# Side-chain preferences at the interface of a nanobody and a bacterial isomerase

The starting design is a 119-residue nanobody set against a largely helical face of bacterial (4S)-4-hydroxy-5-phosphonooxypentane-2,3-dione isomerase. All structures and binding outcomes here are computed predictions, not measurements.

Target sequence: MIAKWIKVRIKPEQRQRFLDAIGVDALGSERDEPGCARFNVLQDVEDENIYYFYEVYADEDAVAAHRAAPHYAVWRAVSDTLDGPVERIECRSVFPADPAYWISG

Starting design: EVQLVESGGGLVQPGRSLTLSCAASGFTFDRSSSGWYRQAPGKQRELVAAIVDTFTYYADSVKGRFTISRDNAKNSIYLQMNSLRPEDTALYYCARLAFTRDRGAKVYWGQGTQVTVSS

A model of the two together, with the target as the first chain:
Amino acid sequence: MIAKWIKVRIKPEQRQRFLDAIGVDALGSERDEPGCARFNVLQDVEDENIYYFYEVYADEDAVAAHRAAPHYAVWRAVSDTLDGPVERIECRSVFPADPAYWISG
Amino acid sequence: EVQLVESGGGLVQPGRSLTLSCAASGFTFDRSSSGWYRQAPGKQRELVAAIVDTFTYYADSVKGRFTISRDNAKNSIYLQMNSLRPEDTALYYCARLAFTRDRGAKVYWGQGTQVTVSS
């Protein structure tokens, strides 16, 4: 399992454009990608303009399929809503250890 | 063999309408993530509209003028293009996500259909 933590800061005046696009990406990923085990979008409680994505994929082929999908392209199309760089942290899943937890969805 | 075939492009005057169709064969896409893209000469391909289950997305340049839709019985998606402008001139492509347990997810592309908006 490949886990990704993404941190973004948005332009406040662009919030709805950002939420619409990432919502479509998240919905499409969890519904249409059997290799996407998780896609959570979280808002920071102390700074409403900071969001975190927690994404989990089965393997590198699953990550490639995600990046080719039309719902990912929706997210890519609104990069101008961001206020600064996208911060990325790549992880391996340690717990839960059972692959069936992640795949059975 | 999975195929996507676009149709409905052509030469039209500004202000007119066109409906693009993308018919699929060899796989039943249902509510799969699907979209319309366009590429004008010398420019990068850009997303125009997407449909994901019941949600739709439109690029700002076409919002209010274009409508994406899906007909599962015909295994097709459509792009209704109203109030066409010269800057809408491009080669239009459909893309649809297909997935199976044994092959994972794959995006299929059509060959493209030309839309030219000119006086």

Numbering runs sequentially along each chain rather than following an antibody scheme. In CDR1, binder R31 makes a backbone hydrogen bond to target R31, and binder S33 hydrogen-bonds to target D32 and H71. CDR2 covers target V24, L27, R31, H71, V74, A77 and V78, while CDR3 meets target D32, P34 and A68. From the framework, Y37 and L47 rest against the helix bearing target A73, and D60 forms a salt bridge with target R17.

## 1. D to I at position 53

The model suggests that this edit leaves affinity far lower than at the start. Binder D53 lies against target R31, whereas the isoleucine design cannot be placed reliably. A carboxylate probably suits the neighbouring positive charge better than a branched hydrocarbon.

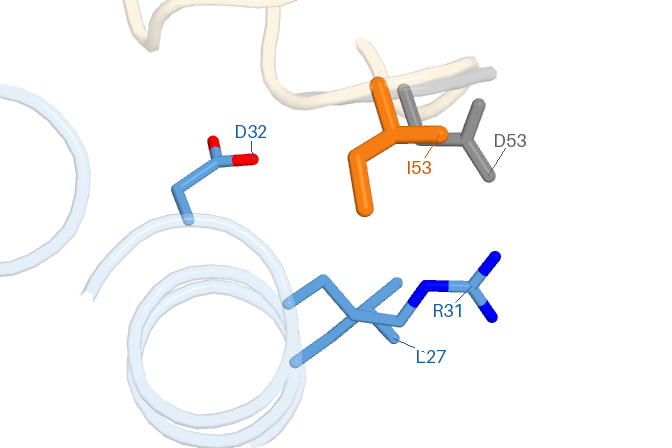
D to I at position 53 near target L27, R31 and D32, with the old side chain gray, the new one orange and target residues blue. Throughout, dashed lines are the polar contacts of just the one model drawn; only those that persist from model to model count as bonds in the text.

## 2. Y to F at position 57

Following this edit, predicted binding is enhanced, giving a new best design so far. Both rings contact target V74, A77 and V78. That patch is nonpolar, so removing the hydroxyl may spare the cost of partly burying a polar group.

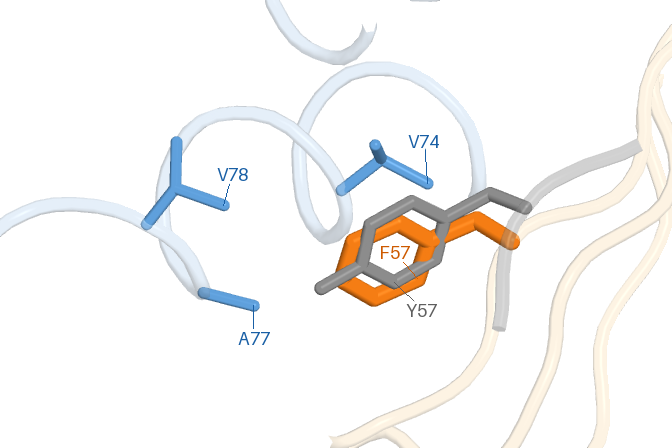
Y to F at position 57, with target V74, A77 and V78.

## 3. R to Y at position 31

For this design, the computed verdict is an equivalent binder, and the edit is not kept. In the best design so far, binder R31 only grazes target R31 and D32. Tyrosine makes a backbone hydrogen bond to target R31, and binder D53 gains a salt bridge to the same residue, without evident net benefit.

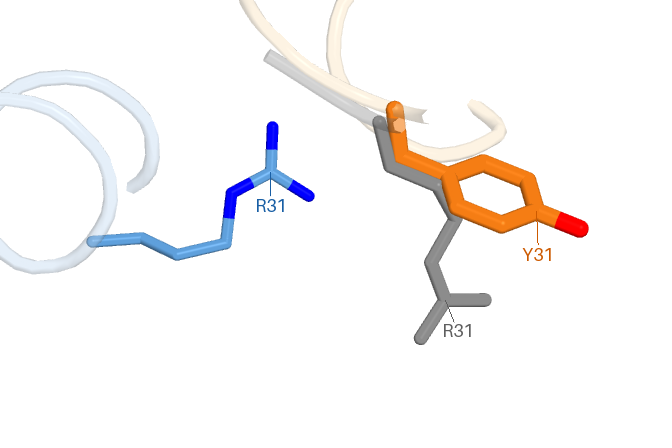
R to Y at position 31, with target R31.

## 4. S to R at position 33 and A to G at position 50

The model suggests that these edits leave affinity far lower than before. Binder S33 hydrogen-bonds to target D32 and H71, and binder A50 brushes target P70 and V74; the edited design has no dependable placement. Arginine may overfill the serine's site, although the glycine could also contribute.

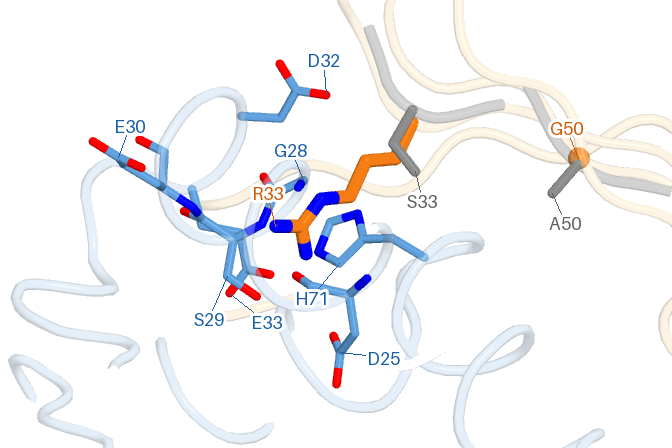
S to R at position 33 and A to G at position 50, overlaid on the earlier pose near target G28, D32, E33 and H71.

## 5. V to W at position 52

With this edit, predicted binding is greatly reduced. Binder V52 fits against target V24 and H71, but no convincing complex emerges with tryptophan. The indole is probably too large for that space.

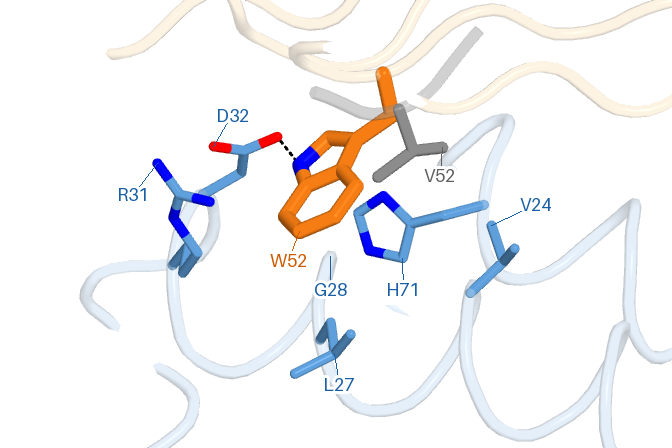
V to W at position 52, among target V24, L27, G28, R31, D32 and H71.

## 6. A to D at position 50

The modelled verdict is a severely impaired binder. Binder A50 lightly touches target P70 and V74, and aspartate leaves the binding arrangement uncertain. A charge beside these nonpolar residues would likely lose water without gaining a partner.

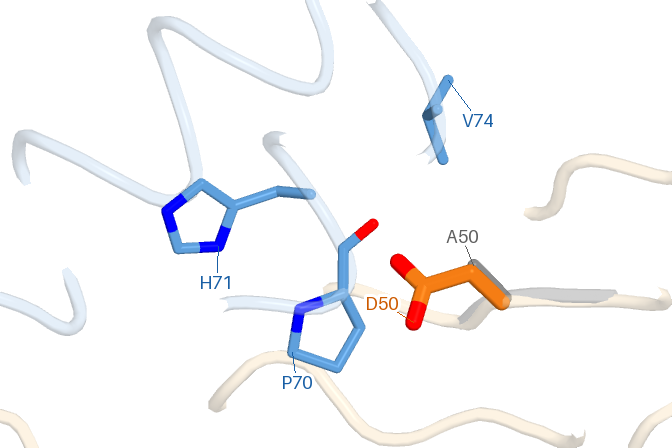
A to D at position 50, overlaid on the earlier pose with target P70, H71 and V74.

## 7. G to S at position 35 and L to K at position 97

The model puts affinity after these edits far below that of the best design so far. Binder G35 skims target P70 and binder L97 leans on target D32, but the new contacts cannot be assigned. Crowding at position 35 or burial of the lysine's charge could be responsible.

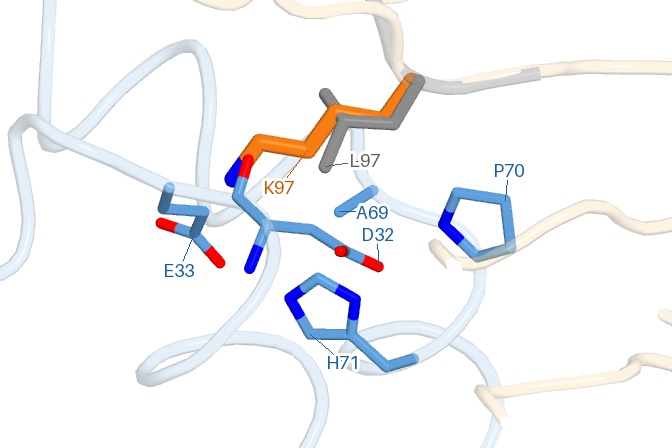
L to K at position 97, overlaid on the earlier pose with target D32, E33, A69, P70 and H71.

## 8. F to V at position 99

Following this edit, computed binding is enhanced, and valine joins F57 in the best design so far. Phenylalanine contacts target D32 and P34, while valine keeps only P34. Binder D53 gains a salt bridge with target R31, and binder V52 loses target H71. The smaller side chain may let the loops settle more comfortably.

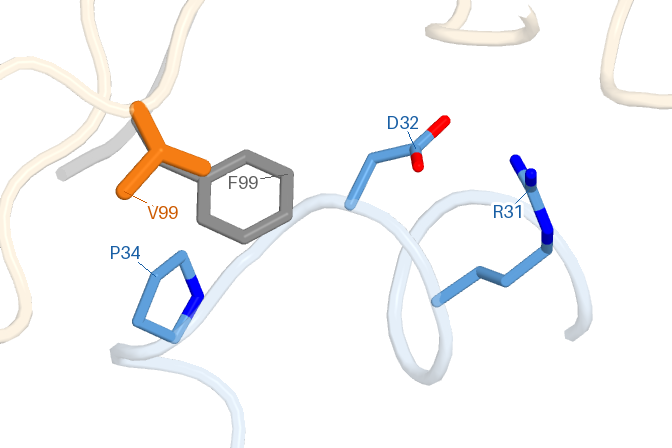
F to V at position 99, with target R31, D32 and P34.

## 9. G to N at position 35

The predicted verdict is a greatly impaired binder. Where glycine hardly meets target P70, asparagine presses against it and hydrogen-bonds to its backbone. Binder F55 and F57 also gain contacts, but binder S33 loses its bond to the target H71 backbone, and binder L47 loses target A73. The added bulk appears to displace interactions worth more than those it creates.

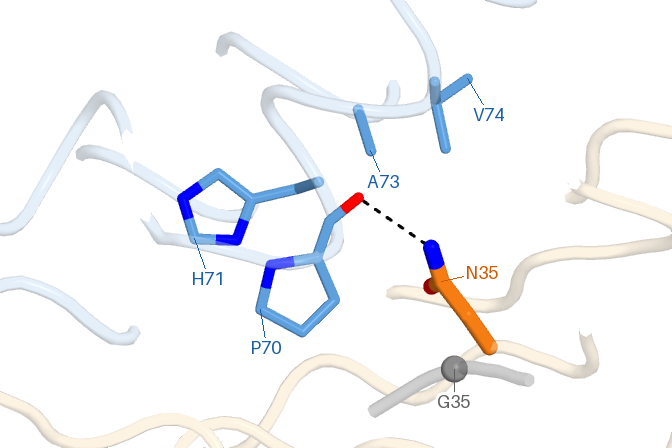
G to N at position 35, with target P70, H71, A73 and V74.

## 10. G to Q at position 35

The model suggests that glutamine leaves affinity far lower than glycine does. The glancing contact with target P70 gives way to an unresolved binding arrangement. As with asparagine, there seems to be too little room for the side chain.

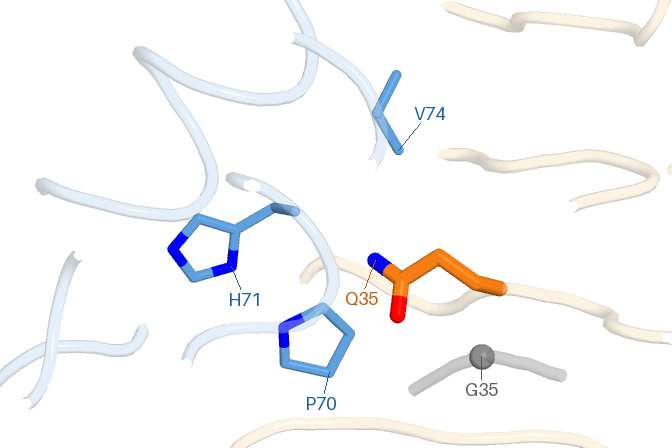
G to Q at position 35, with target P70, H71 and V74.

## 11. S to F at position 34

After this edit, predicted binding falls sharply. Binder S34 has only marginal contact with target P70, and the phenylalanine design finds no reliable position. That contact explains little, but a large ring could distort the loop carrying binder S33.

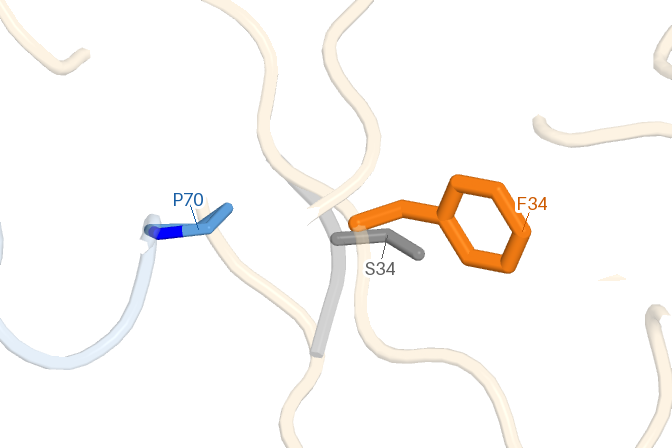
S to F at position 34, overlaid on the earlier pose with target P70.

## 12. F to Y at position 57

The computed verdict on restoring tyrosine is an impaired binder. The ring keeps target V74 and A77 but loses V78. Binder D53 also loses its salt bridge to target R31, although binder D60 escapes a like-charge approach to target D80. The result agrees with design 2: this patch seems to prefer a ring without a hydroxyl.

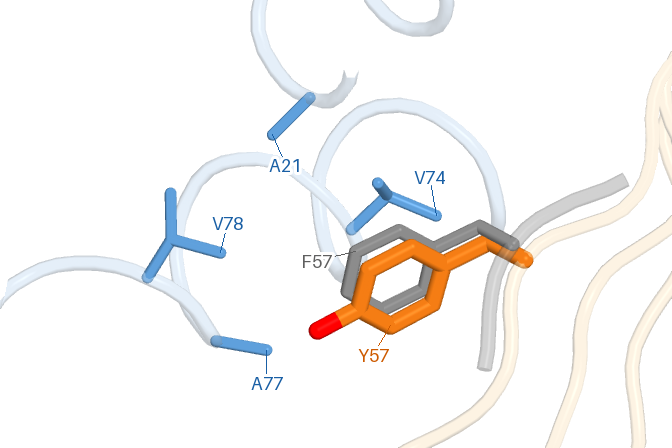
F to Y at position 57, with target A21, V74, A77 and V78.

## 13. R to K at position 103

The model suggests that this edit leaves affinity about where it was, so arginine stays. Binder R103 merely brushes target P34, G35 and I103, and lysine makes no persistent contact. A charge-preserving exchange at the periphery plausibly matters little.

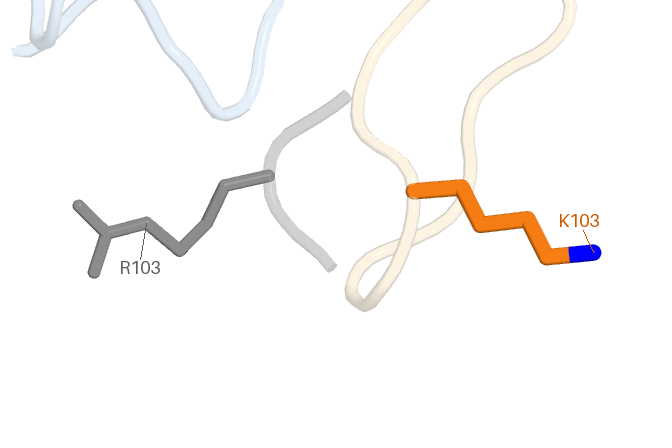
R to K at position 103, with the earlier binder overlaid on the new pose and no target residue near enough to draw.

## 14. S to W at position 33

Following this edit, expected binding is greatly reduced. Serine sits against target H71 and hydrogen-bonds to it and to target D32, whereas tryptophan yields no trustworthy complex. Together with design 4, this points to a tight site suited to a small polar residue.

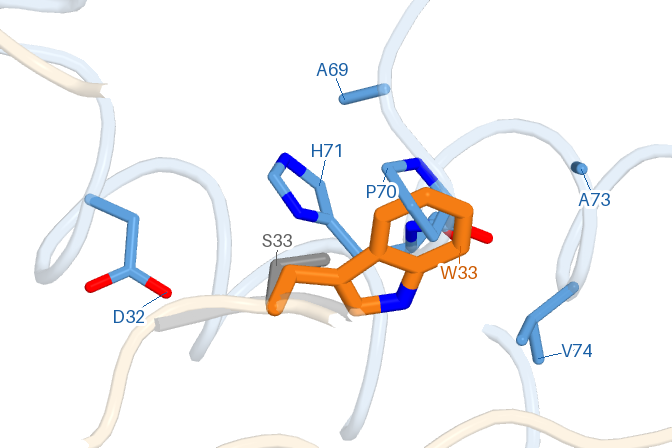
S to W at position 33, overlaid on the earlier pose near target D32, P70, H71 and V74.

## 15. F to L at position 55 and G to R at position 104

The predicted verdict is an improved binder, and both edits enter the best design so far. Leucine retains the phenylalanine's contact with target L27 and adds target V24. Arginine replaces a faint contact with target P34 by a salt bridge to target D61. Either better nonpolar fit or charge pairing could account for the gain, which comes despite binder R31 now lying near the like-charged target R31.

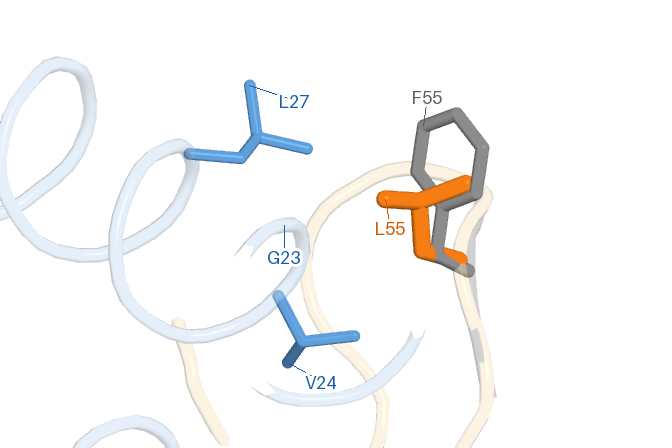
F to L at position 55, with target G23, V24 and L27.

## 16. V to I at position 99

The model suggests that isoleucine leaves affinity essentially unchanged, and valine is retained. Isoleucine keeps target P34 and adds target D32, while binder A105 gains target E33. Both branched aliphatic residues seem to suit this site, and the extra contact brings no clear advantage.

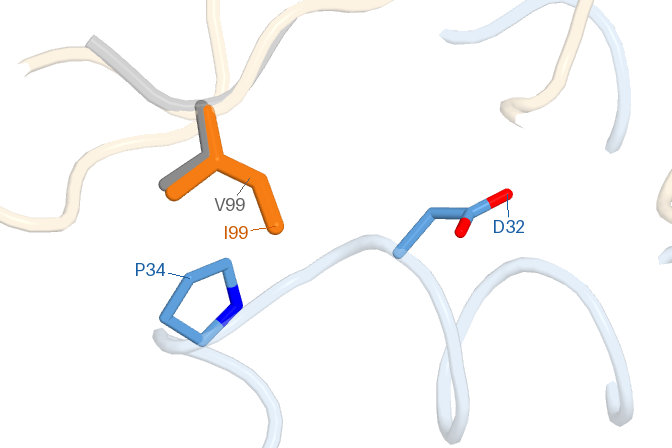
V to I at position 99, with target D32 and P34.

## 17. S to K at position 32 and S to W at position 34

Following these edits, modelled binding is much reduced. Like the serines they replace, lysine only grazes target R31 and D32, and tryptophan target P70. Binder S33, however, loses its close fit against target H71 and its bond to that backbone. Enlarging its neighbours may dislodge it, outweighing the separation of binder R31 from target R31.

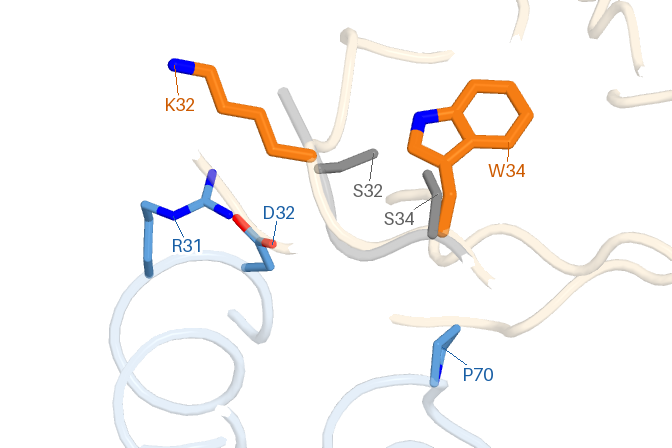
S to K at position 32 and S to W at position 34, with target R31, D32 and P70.

## 18. R to W at position 31 and S to Y at position 32

The computed verdict is an impaired binder, and neither edit is kept. Tyrosine contacts target D32 more fully than serine does, but tryptophan has no steady partner. Position 31 thus sheds both its charge repulsion and its backbone hydrogen bond with target R31. The lost bond may matter, though the edits' effects cannot be separated.

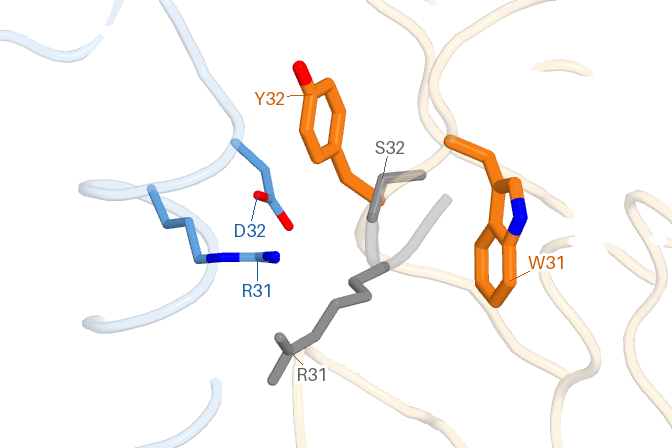
R to W at position 31 and S to Y at position 32, with target R31 and D32.

## The final design and what the target favors

Design 15 is the best overall, with predicted binding far better than at the start and a confidently modelled interface. It carries Y to F at position 57, F to V at position 99, F to L at position 55 and G to R at position 104.

Final design: EVQLVESGGGLVQPGRSLTLSCAASGFTFDRSSSGWYRQAPGKQRELVAAIVDTLTFYADSVKGRFTISRDNAKNSIYLQMNSLRPEDTALYYCARLAVTRDRRAKVYWGQGTQVTVSS

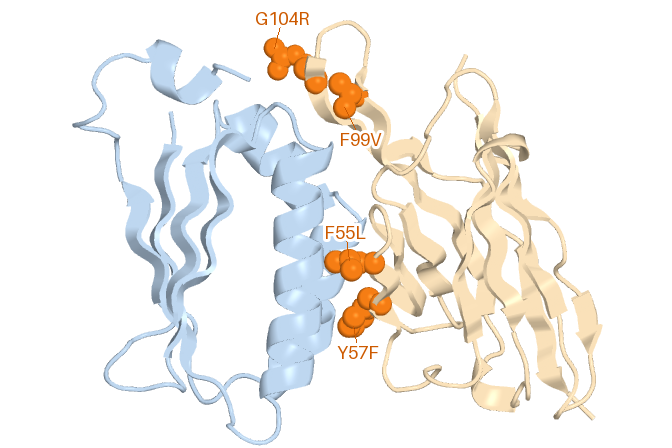
The final complex, with the target pale blue, the binder pale orange and side chains that differ from the start as orange spheres.

The predictions favor a binder with small residues facing target P70 and H71: serine at 33 for hydrogen bonding, with S34, G35 and A50 nearby. Around this centre they favor nonpolar side chains, with binder V52 and L55 against target V24 and L27, binder F57 against target V74, A77 and V78, and valine or isoleucine at 99 against target P34. Binder D53 and R104 complement the charges of target R31 and D61, although R104 is assessed only together with L55. Binder Y37, L47, D60, L97 and V107 complete the interface, but none is tested alone.

The predictions disfavor bulk at binder positions 33 to 35 and 52, a negative charge at 50, isoleucine in place of the acid at 53, and a ring hydroxyl at 57. Above all, they favor preserving the close fit of binder S33 against target H71 over adding contacts that disturb it.